Mutational analysis of a minibinder designed against Hermansky-Pudlak syndrome 5 protein

Target, Hermansky-Pudlak syndrome 5 protein from Entelegynae (possibly a single domain): MATGGICPPRISYILAELEDVDAVFAPIKTASRVKYTCFDVSRHYVVFGTNAGGVIFLQNDTLSYIKTVTAKEGPVCQVALSPDENVVAFATR

Starting minibinder, 87 residues: MKSVLELMLEYAKKGYPVEFKITPNGLVVQINGETHVYRGKASSPDLSAKLRPAKDDPDGNKYELTFLDKGESVEYTADELYKLLLN

Here is the predicted structure of the unmutated complex.
């Protein structure tokens, strides 16, 4: 097949009607020194790593808190969900 | 009042790390360790990217957008980024 017409795809990403959602910070609201340091977004989850060594899961559609997974080894600097969303990988400092 | 894209470009120009992900229902942005979460309408497909000032930019008007899924980087002017992301 000839490939001469599709080398650089032109894709537009349109961001419309955006509203800030402060409610995502509720899980860390009482700990003023705790911050979200990394994130991943999957079909069903929004996931945040924290500088306190936890990984926080929110439901993607409602942003409701689901759970916290503790890293134990210090501040989380990277987080990634597997494509099937069954495994979370994270790295600490 | 500045848009989220104006804020991202302003901070990237100052040399702060800017990383973001666009999904159909919103945007997550991390600017210099501060997280911002927005909900709203976004285009498809998803985009995970980093934004920084272009390396060889004597006019200070170019940015490098790194597409994290592919590991590819493309230089855009600010106007091109507005068209790409806000069109």
């Amino acid at each position: 097949m000839a490939t001469g017409g599709i080398c650089p795809p032109r894709i537009s990403y349109i961001l419309a009607e955006l509203e800030d959602v402060d409610a995502v910070f509720a899980p860390i609201k009482t700990a003023s020194r705790v911050k979200y340091t990394c994130f991943d977004v999957s079909r069903h989850y929004v996931v945040f790593g924290t500088n306190a060594g936890g990984v926080i899961f929110l439901q993607n559609d409602t942003l409701s808190y689901i759970k916290t997974v503790t890293a134990k080894e210090g501040p989380v600097c990277q987080v990634a969900l597997s494509p099937d969303e069954n495994v979370v990988a994270f790295a600490t400092r | 009042m500045k848009s989220v894209l104006e804020l991202m470009l302003e901070y990237a120009k100052k040399g702060y790390p800017v990383e973001f992900k666009i999904t159909p229902n919103g945007l997550v942005v991390q600017i210099n360790g501060e997280t911002h979460v927005y909900r709203g309408k976004a285009s498809s497909p998803d985009l995970s990217a980093k934004l920084r000032p272009a390396k060889d930019d004597p006019d200070g008007n170019k940015y490098e957008l790194t597409f994290l899924d592919k590991g590819e980087s493309v230089e855009y002017t600010a106007d091109e980024l507005y068209k790409l992301l806000l069109n």

The site comprised an extended target loop, Ile11 to Val21, and a largely hydrophobic surface around Phe39, Val41 and Phe48. The binder's third strand and the loop after it made backbone hydrogen bonds along the target loop, which the binder's C-terminal segment also touched. Its first two strands faced target Phe39 and Val41. All structures were modelled, so every binding effect is a prediction rather than a measurement. Mutations refer to the binder, and each mutant was built on the best design so far, termed the working design.

1. For p.Phe20Tyr + p.Asp46Ser + p.Leu47Thr, the predicted change in binding was a decrease. In the binder's fourth strand, Leu47 had packed against target Tyr13, whereas Thr47 hydrogen-bonded to it. Binder position 46 lost a marginal contact with the same tyrosine, and position 20 remained peripheral. Reduced hydrophobic cover of the ring was a plausible cause, although the mutations were not separated.

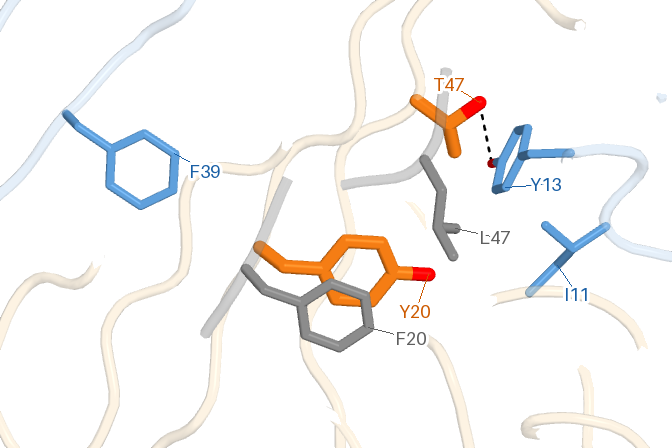
Mutations p.Leu47Thr and p.Phe20Tyr, with old side chains in gray, new ones in orange, and target Ile11, Tyr13 and Phe39 in blue. The close-ups each come from a single predicted structure, whose polar contacts are dashed; some don't hold up in repeat predictions, and the text doesn't count them.

2. In the p.Leu84Phe mutant, the modelled interaction with the target was preserved. This second-helix position kept its backbone hydrogen bond and packing with target Tyr13, and the larger ring also reached target Pro8 and Pro9. Further contacts appeared elsewhere, yet the broader footprint brought no clear benefit, and the starting design was retained.

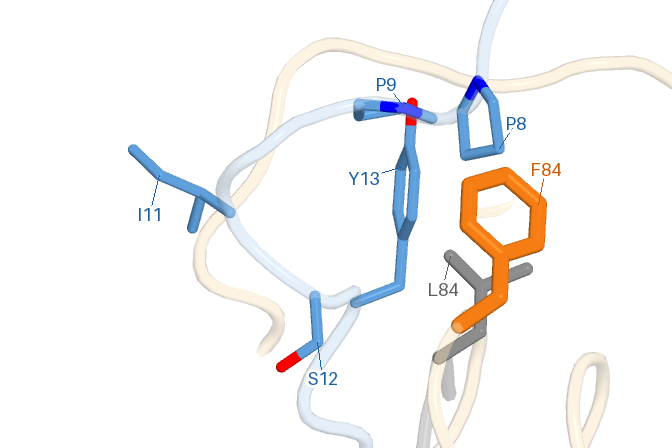
Mutation p.Leu84Phe with target Pro8, Pro9 and Tyr13.

3. According to the prediction, p.Thr35Ile probably improved binding. In the binder's third strand, Thr35 had touched target Phe25, Tyr36 and Phe48 and hydrogen-bonded to the Tyr36 backbone. Isoleucine gave up that bond and the Phe25 contact but added target Cys38 and Phe39. A fully nonpolar side chain apparently suited this aromatic patch better than a hydroxyl, while keeping the beta-branching that strands favor. The mutant became the working design.

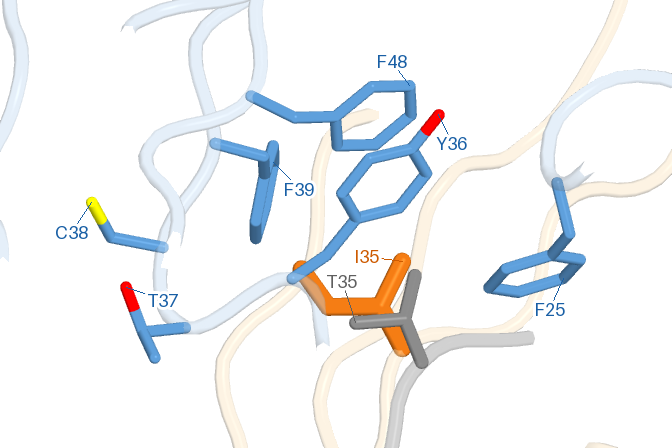
Mutation p.Thr35Ile with target Phe25, Tyr36, Cys38, Phe39 and Phe48.

4. Relative to the working design, p.Asn25Tyr made the predicted interaction neither stronger nor weaker. In the loop between the binder's first two strands, a hydrogen bond to target Asn60 gave way to packing against target Asn60 and Asp61. The two kinds of contact seemed of similar value, and the working design was unchanged.

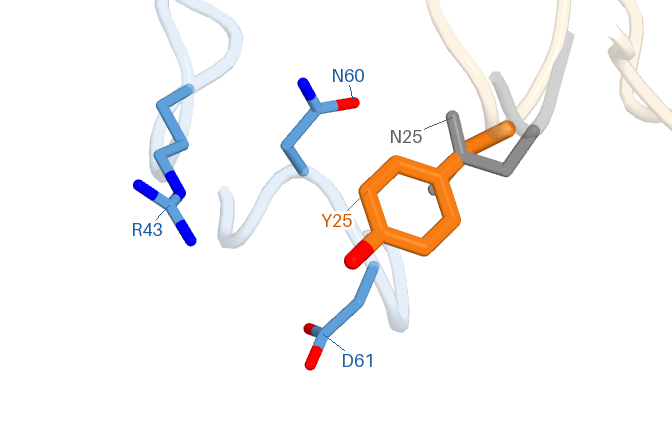
Mutation p.Asn25Tyr with target Arg43, Asn60 and Asp61.

5. Taken alone, the p.Glu64Arg mutant was expected to bind about as tightly as the working design. The mutation reversed a charge in the binder's fifth strand, but neither side chain made persistent contact with the target, which probably explained the lack of effect. The working design stayed as it was.

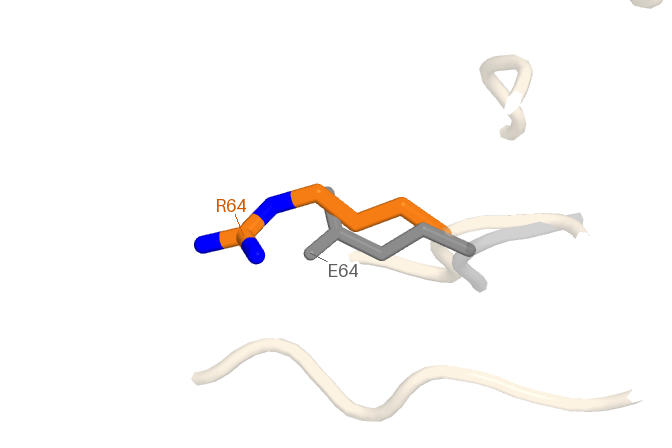
Mutation p.Glu64Arg, with no target residue near enough to draw.

6. For p.Asp59Glu, the computed change in binding was negligible. This binder loop residue kept its negative charge and gained one methylene group, without engaging the target in either form. The mutant was not adopted.

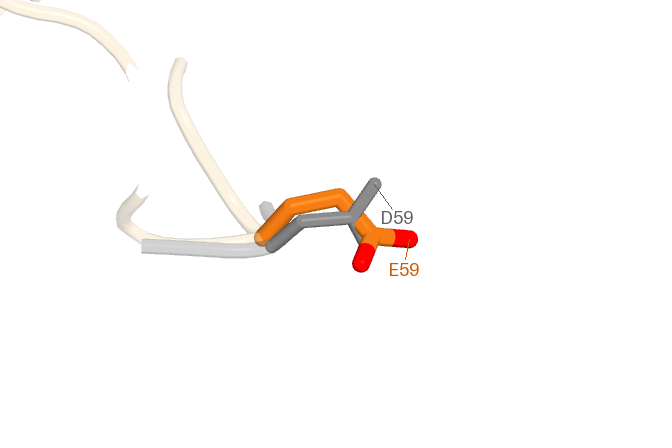
Mutation p.Asp59Glu, with no target residue within drawing range.

7. In the model, p.Val28Ile probably impaired binding. Val28, in the binder's second strand, had rested on target Phe39 and Val41, whereas isoleucine touched only Phe39. Binder Glu19 and Gln30 also lost their packing on that ring, and binder Lys21 lost its hydrogen bond to the target Val41 backbone. The extra carbon may have disturbed a close fit shared by several side chains. Valine was kept.

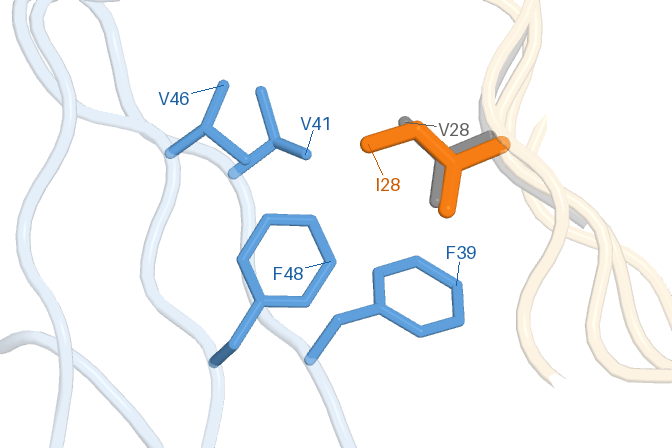
Mutation p.Val28Ile with target Phe39, Val41, Val46 and Phe48.

8. Relative to the working design, p.Phe20Met + p.Arg39Val + p.Lys41Tyr made the predicted interaction much weaker. Binder positions 39 and 41, in the third strand and the following loop, kept their backbone hydrogen bonds to target Glu19 and Ala16. However, the short valine no longer reached target Leu63, and the tyrosine lay against target Ala16, whereas lysine had lain against the acidic Glu17. Binder Met20 made no lasting contact, and binder Asn25 lost its bond to target Asn60. Removing two long, basic side chains beside an acidic loop may have been costly, but no single mutation could be blamed. The mutant was discarded.

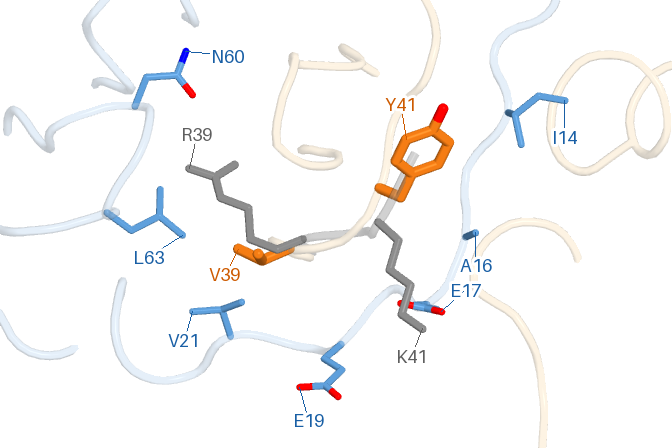
Mutations p.Arg39Val and p.Lys41Tyr with target Ala16, Glu17, Glu19, Val21 and Leu63.

9. On its own, the p.Asn25Leu mutant was predicted to bind roughly as tightly as the working design. Like tyrosine, leucine replaced the hydrogen bond to target Asn60 with packing on Asn60 and Asp61, suggesting that this binder loop position tolerated quite different chemistries. Leucine was not carried forward.

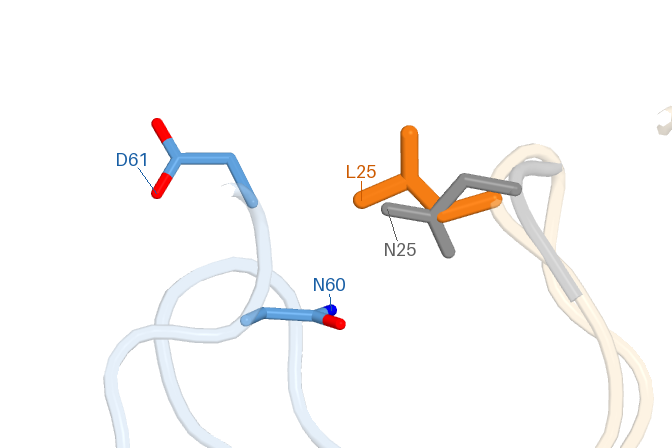
Mutation p.Asn25Leu with target Asn60 and Asp61.

10. For p.Lys21His + p.Gln30Met + p.Ala42Leu, the predicted change in binding was a large decrease. Binder positions 21 and 30, in the first and second strands, still touched target Phe39 but lost their hydrogen bonds to the target backbone at Val41 and Thr37, respectively. Leu42, in a binder loop, packed more fully against target Leu15. The added hydrophobic contact may have failed to offset the lost polar anchors, although individual contributions were unresolved. None of the mutations was kept.

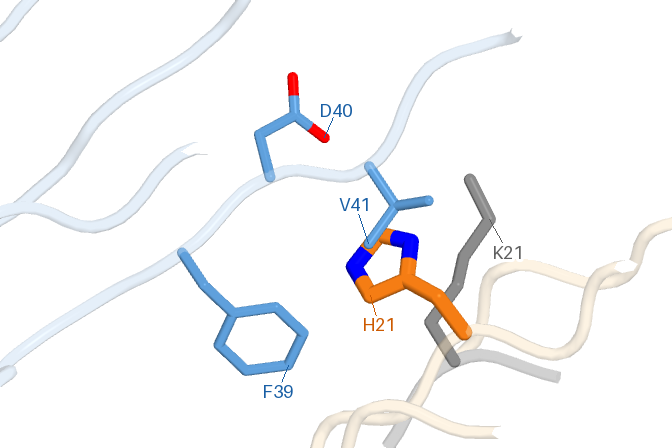
Mutation p.Lys21His with target Phe39, Asp40 and Val41.

11. In the p.Thr23Asp + p.Asn25Tyr + p.Glu64Arg mutant, the modelled interaction was strengthened. Binder loop residue Thr23 had only grazed target Val41, whereas Asp23 hydrogen-bonded to target Asn60. Binder Tyr25 again lay against target Asn60 and Asp61, and binder Arg64 remained out of contact. Because the latter two mutations had each been neutral, the aspartate was the likely contributor, either by itself or by supplying the bond that the tyrosine had given up. It was never tested alone. All three mutations entered the working design.

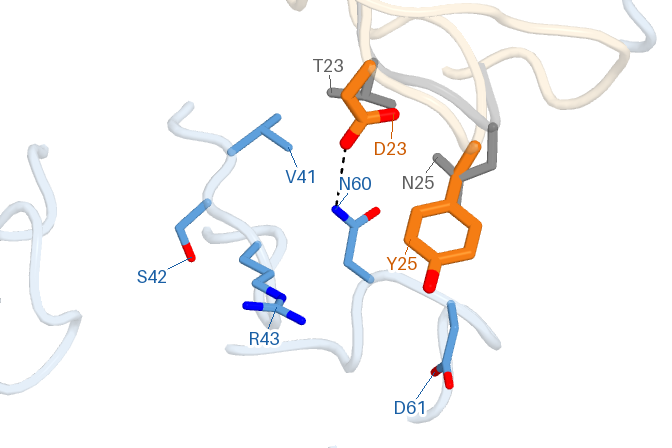
Mutations p.Asn25Tyr and p.Thr23Asp with target Val41, Arg43, Asn60 and Asp61.

12. By prediction, p.Val28Phe probably impaired binding severely. The ring kept valine's contacts with target Phe39 and Val41 and extended to target Val46, but binder Glu19 lost its packing on Phe39, as it had with isoleucine. Both enlargements thus suggested limited room at binder position 28, even where extra bulk made a new contact. Valine was again retained.

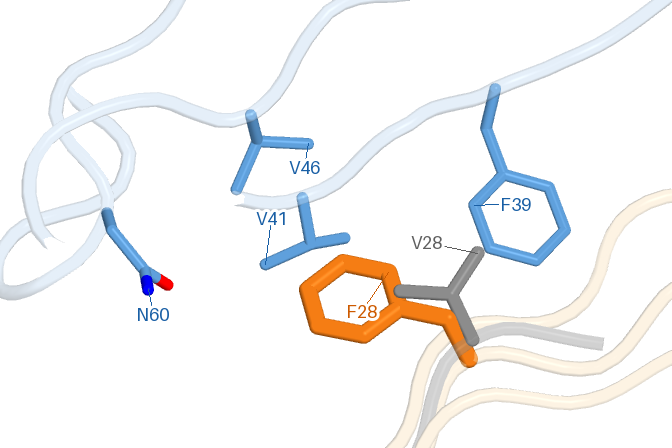
Mutation p.Val28Phe with target Phe39, Val41 and Val46.

13. Compared with the working design, p.Ser3Tyr + p.Arg39Tyr + p.Leu47Val made the computed interaction much weaker. Binder Tyr39 still paired with the target Glu19 backbone and contacted target Asn60 and Leu63, but lacked arginine's packing on target Val21 and its bond to the Asn60 backbone. Binder Val47 touched target Ile11 instead of Tyr13, while Tyr3, near the binder's N-terminus, stayed off the interface. Positions 39 and 47 had both been altered in earlier unfavorable mutants and were the likelier causes, though neither was isolated. The mutant was set aside.

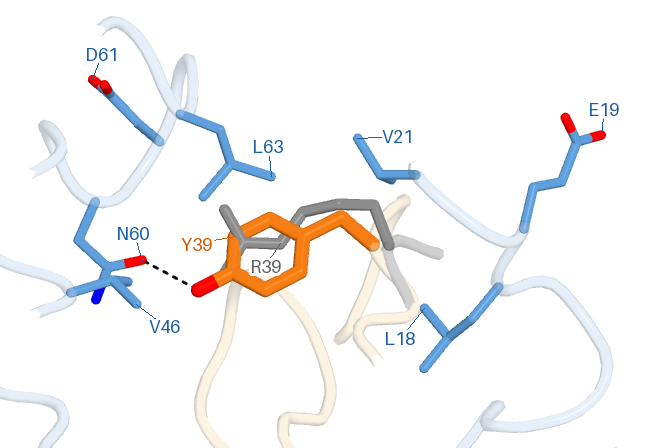
Mutation p.Arg39Tyr with target Glu19, Val21, Asn60 and Leu63.

14. Taken as a whole, the p.Leu5Met + p.Pro45Met + p.Leu86Trp mutant was expected to bind about as tightly as the working design. Position 5, in the binder's first helix, lost a glancing contact with target Leu15. In the binder's loops, Met45 kept target Ile11 but lost Tyr13, while Trp86 maintained packing on target Leu15 and added a hydrogen bond to its backbone. Gains and losses may have cancelled, and the mutant was not adopted.

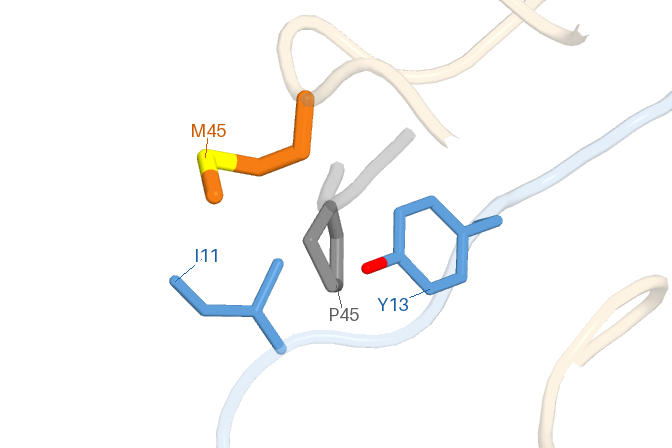
Mutation p.Pro45Met with target Ile11 and Tyr13.

15. For p.Leu85Ile, the predicted change in binding was an increase. This residue, just beyond the binder's second helix, switched its packing from target Tyr13 to Leu15. Binder Leu84 gained packing on Tyr13 as binder Ile22 lost it, and binder Ser43 gained packing and a backbone hydrogen bond with target Ile14. Since leucine and isoleucine are isomers, the benefit presumably came from shape, which may have seated the target loop better. The mutation joined the working design.

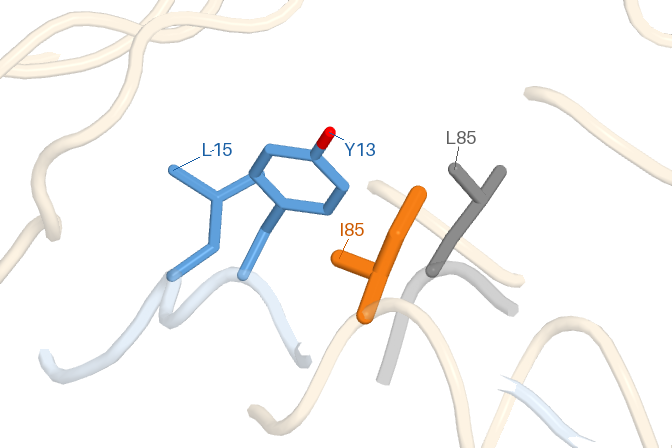
Mutation p.Leu85Ile with target Tyr13 and Leu15.

16. In the p.Tyr38Met mutant, the modelled interaction was greatly weakened. Both side chains at this third-strand position touched target Leu18, Glu19 and Asp20, so the direct contacts did not explain the result. Nearby, however, binder Lys41 lost its packing on target Ala16 and Glu17 and its salt bridge to Glu17. The rigid ring may have held the target loop in a way that flexible methionine could not. Tyrosine was retained.

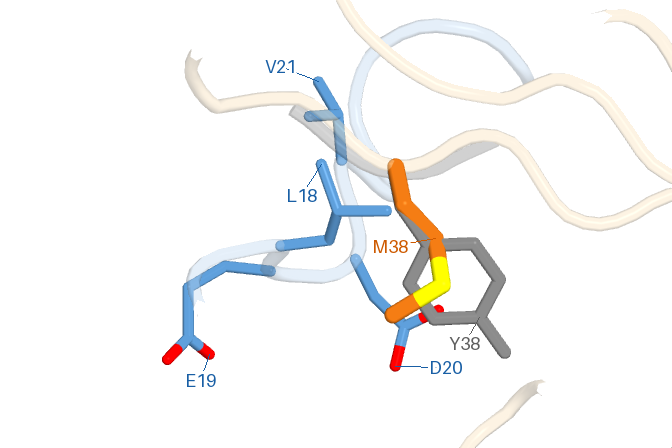
Mutation p.Tyr38Met with target Leu18, Glu19 and Asp20.

The best design overall carried p.Thr23Asp + p.Asn25Tyr + p.Thr35Ile + p.Glu64Arg + p.Leu85Ile. It was predicted to bind far better than the starting design, and its interface was modelled with confidence.

Final sequence: MKSVLELMLEYAKKGYPVEFKIDPYGLVVQINGEIHVYRGKASSPDLSAKLRPAKDDPDGNKYRLTFLDKGESVEYTADELYKLILN

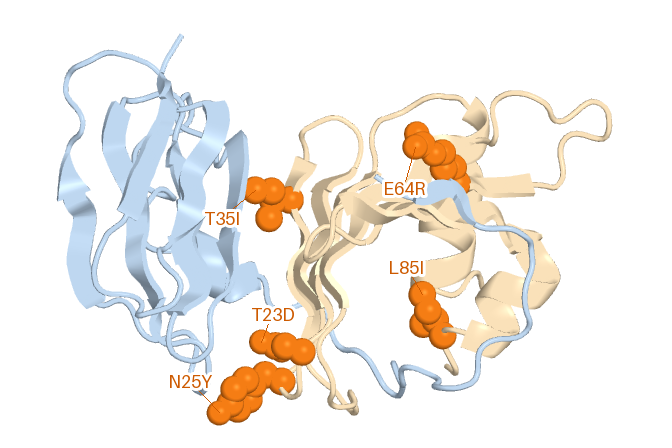
The whole final complex, with the target in pale blue, the binder in pale orange and side chains that differ from the start as orange spheres.

Along the target's extended loop, the predictions favored backbone pairing through binder positions 37, 39, 41, 43, 84 and 86, supported by an aromatic side chain at 38 and isoleucine at 85 against target Leu15. On the hydrophobic surface around target Phe39, they favored nonpolar isoleucine at binder position 35 and compact valine at 28. Beside target Asn60, they favored a hydrogen-bonding aspartate at binder position 23, tested with tyrosine at the permissive position 25. Evidence from combined mutants alone supported keeping the binder's long, basic Arg39 and Lys41, its Lys21 and Gln30 as hydrogen-bond partners for the target backbone, and its Leu47 against target Tyr13.

The predictions disfavored enlarging binder position 28, exchanging the ring at 38 for methionine, and combinations that removed those polar anchors or shortened the side chain at 47. Extra bulk at binder position 84 and single changes away from the interface, at 59 and 64, offered no predicted gain.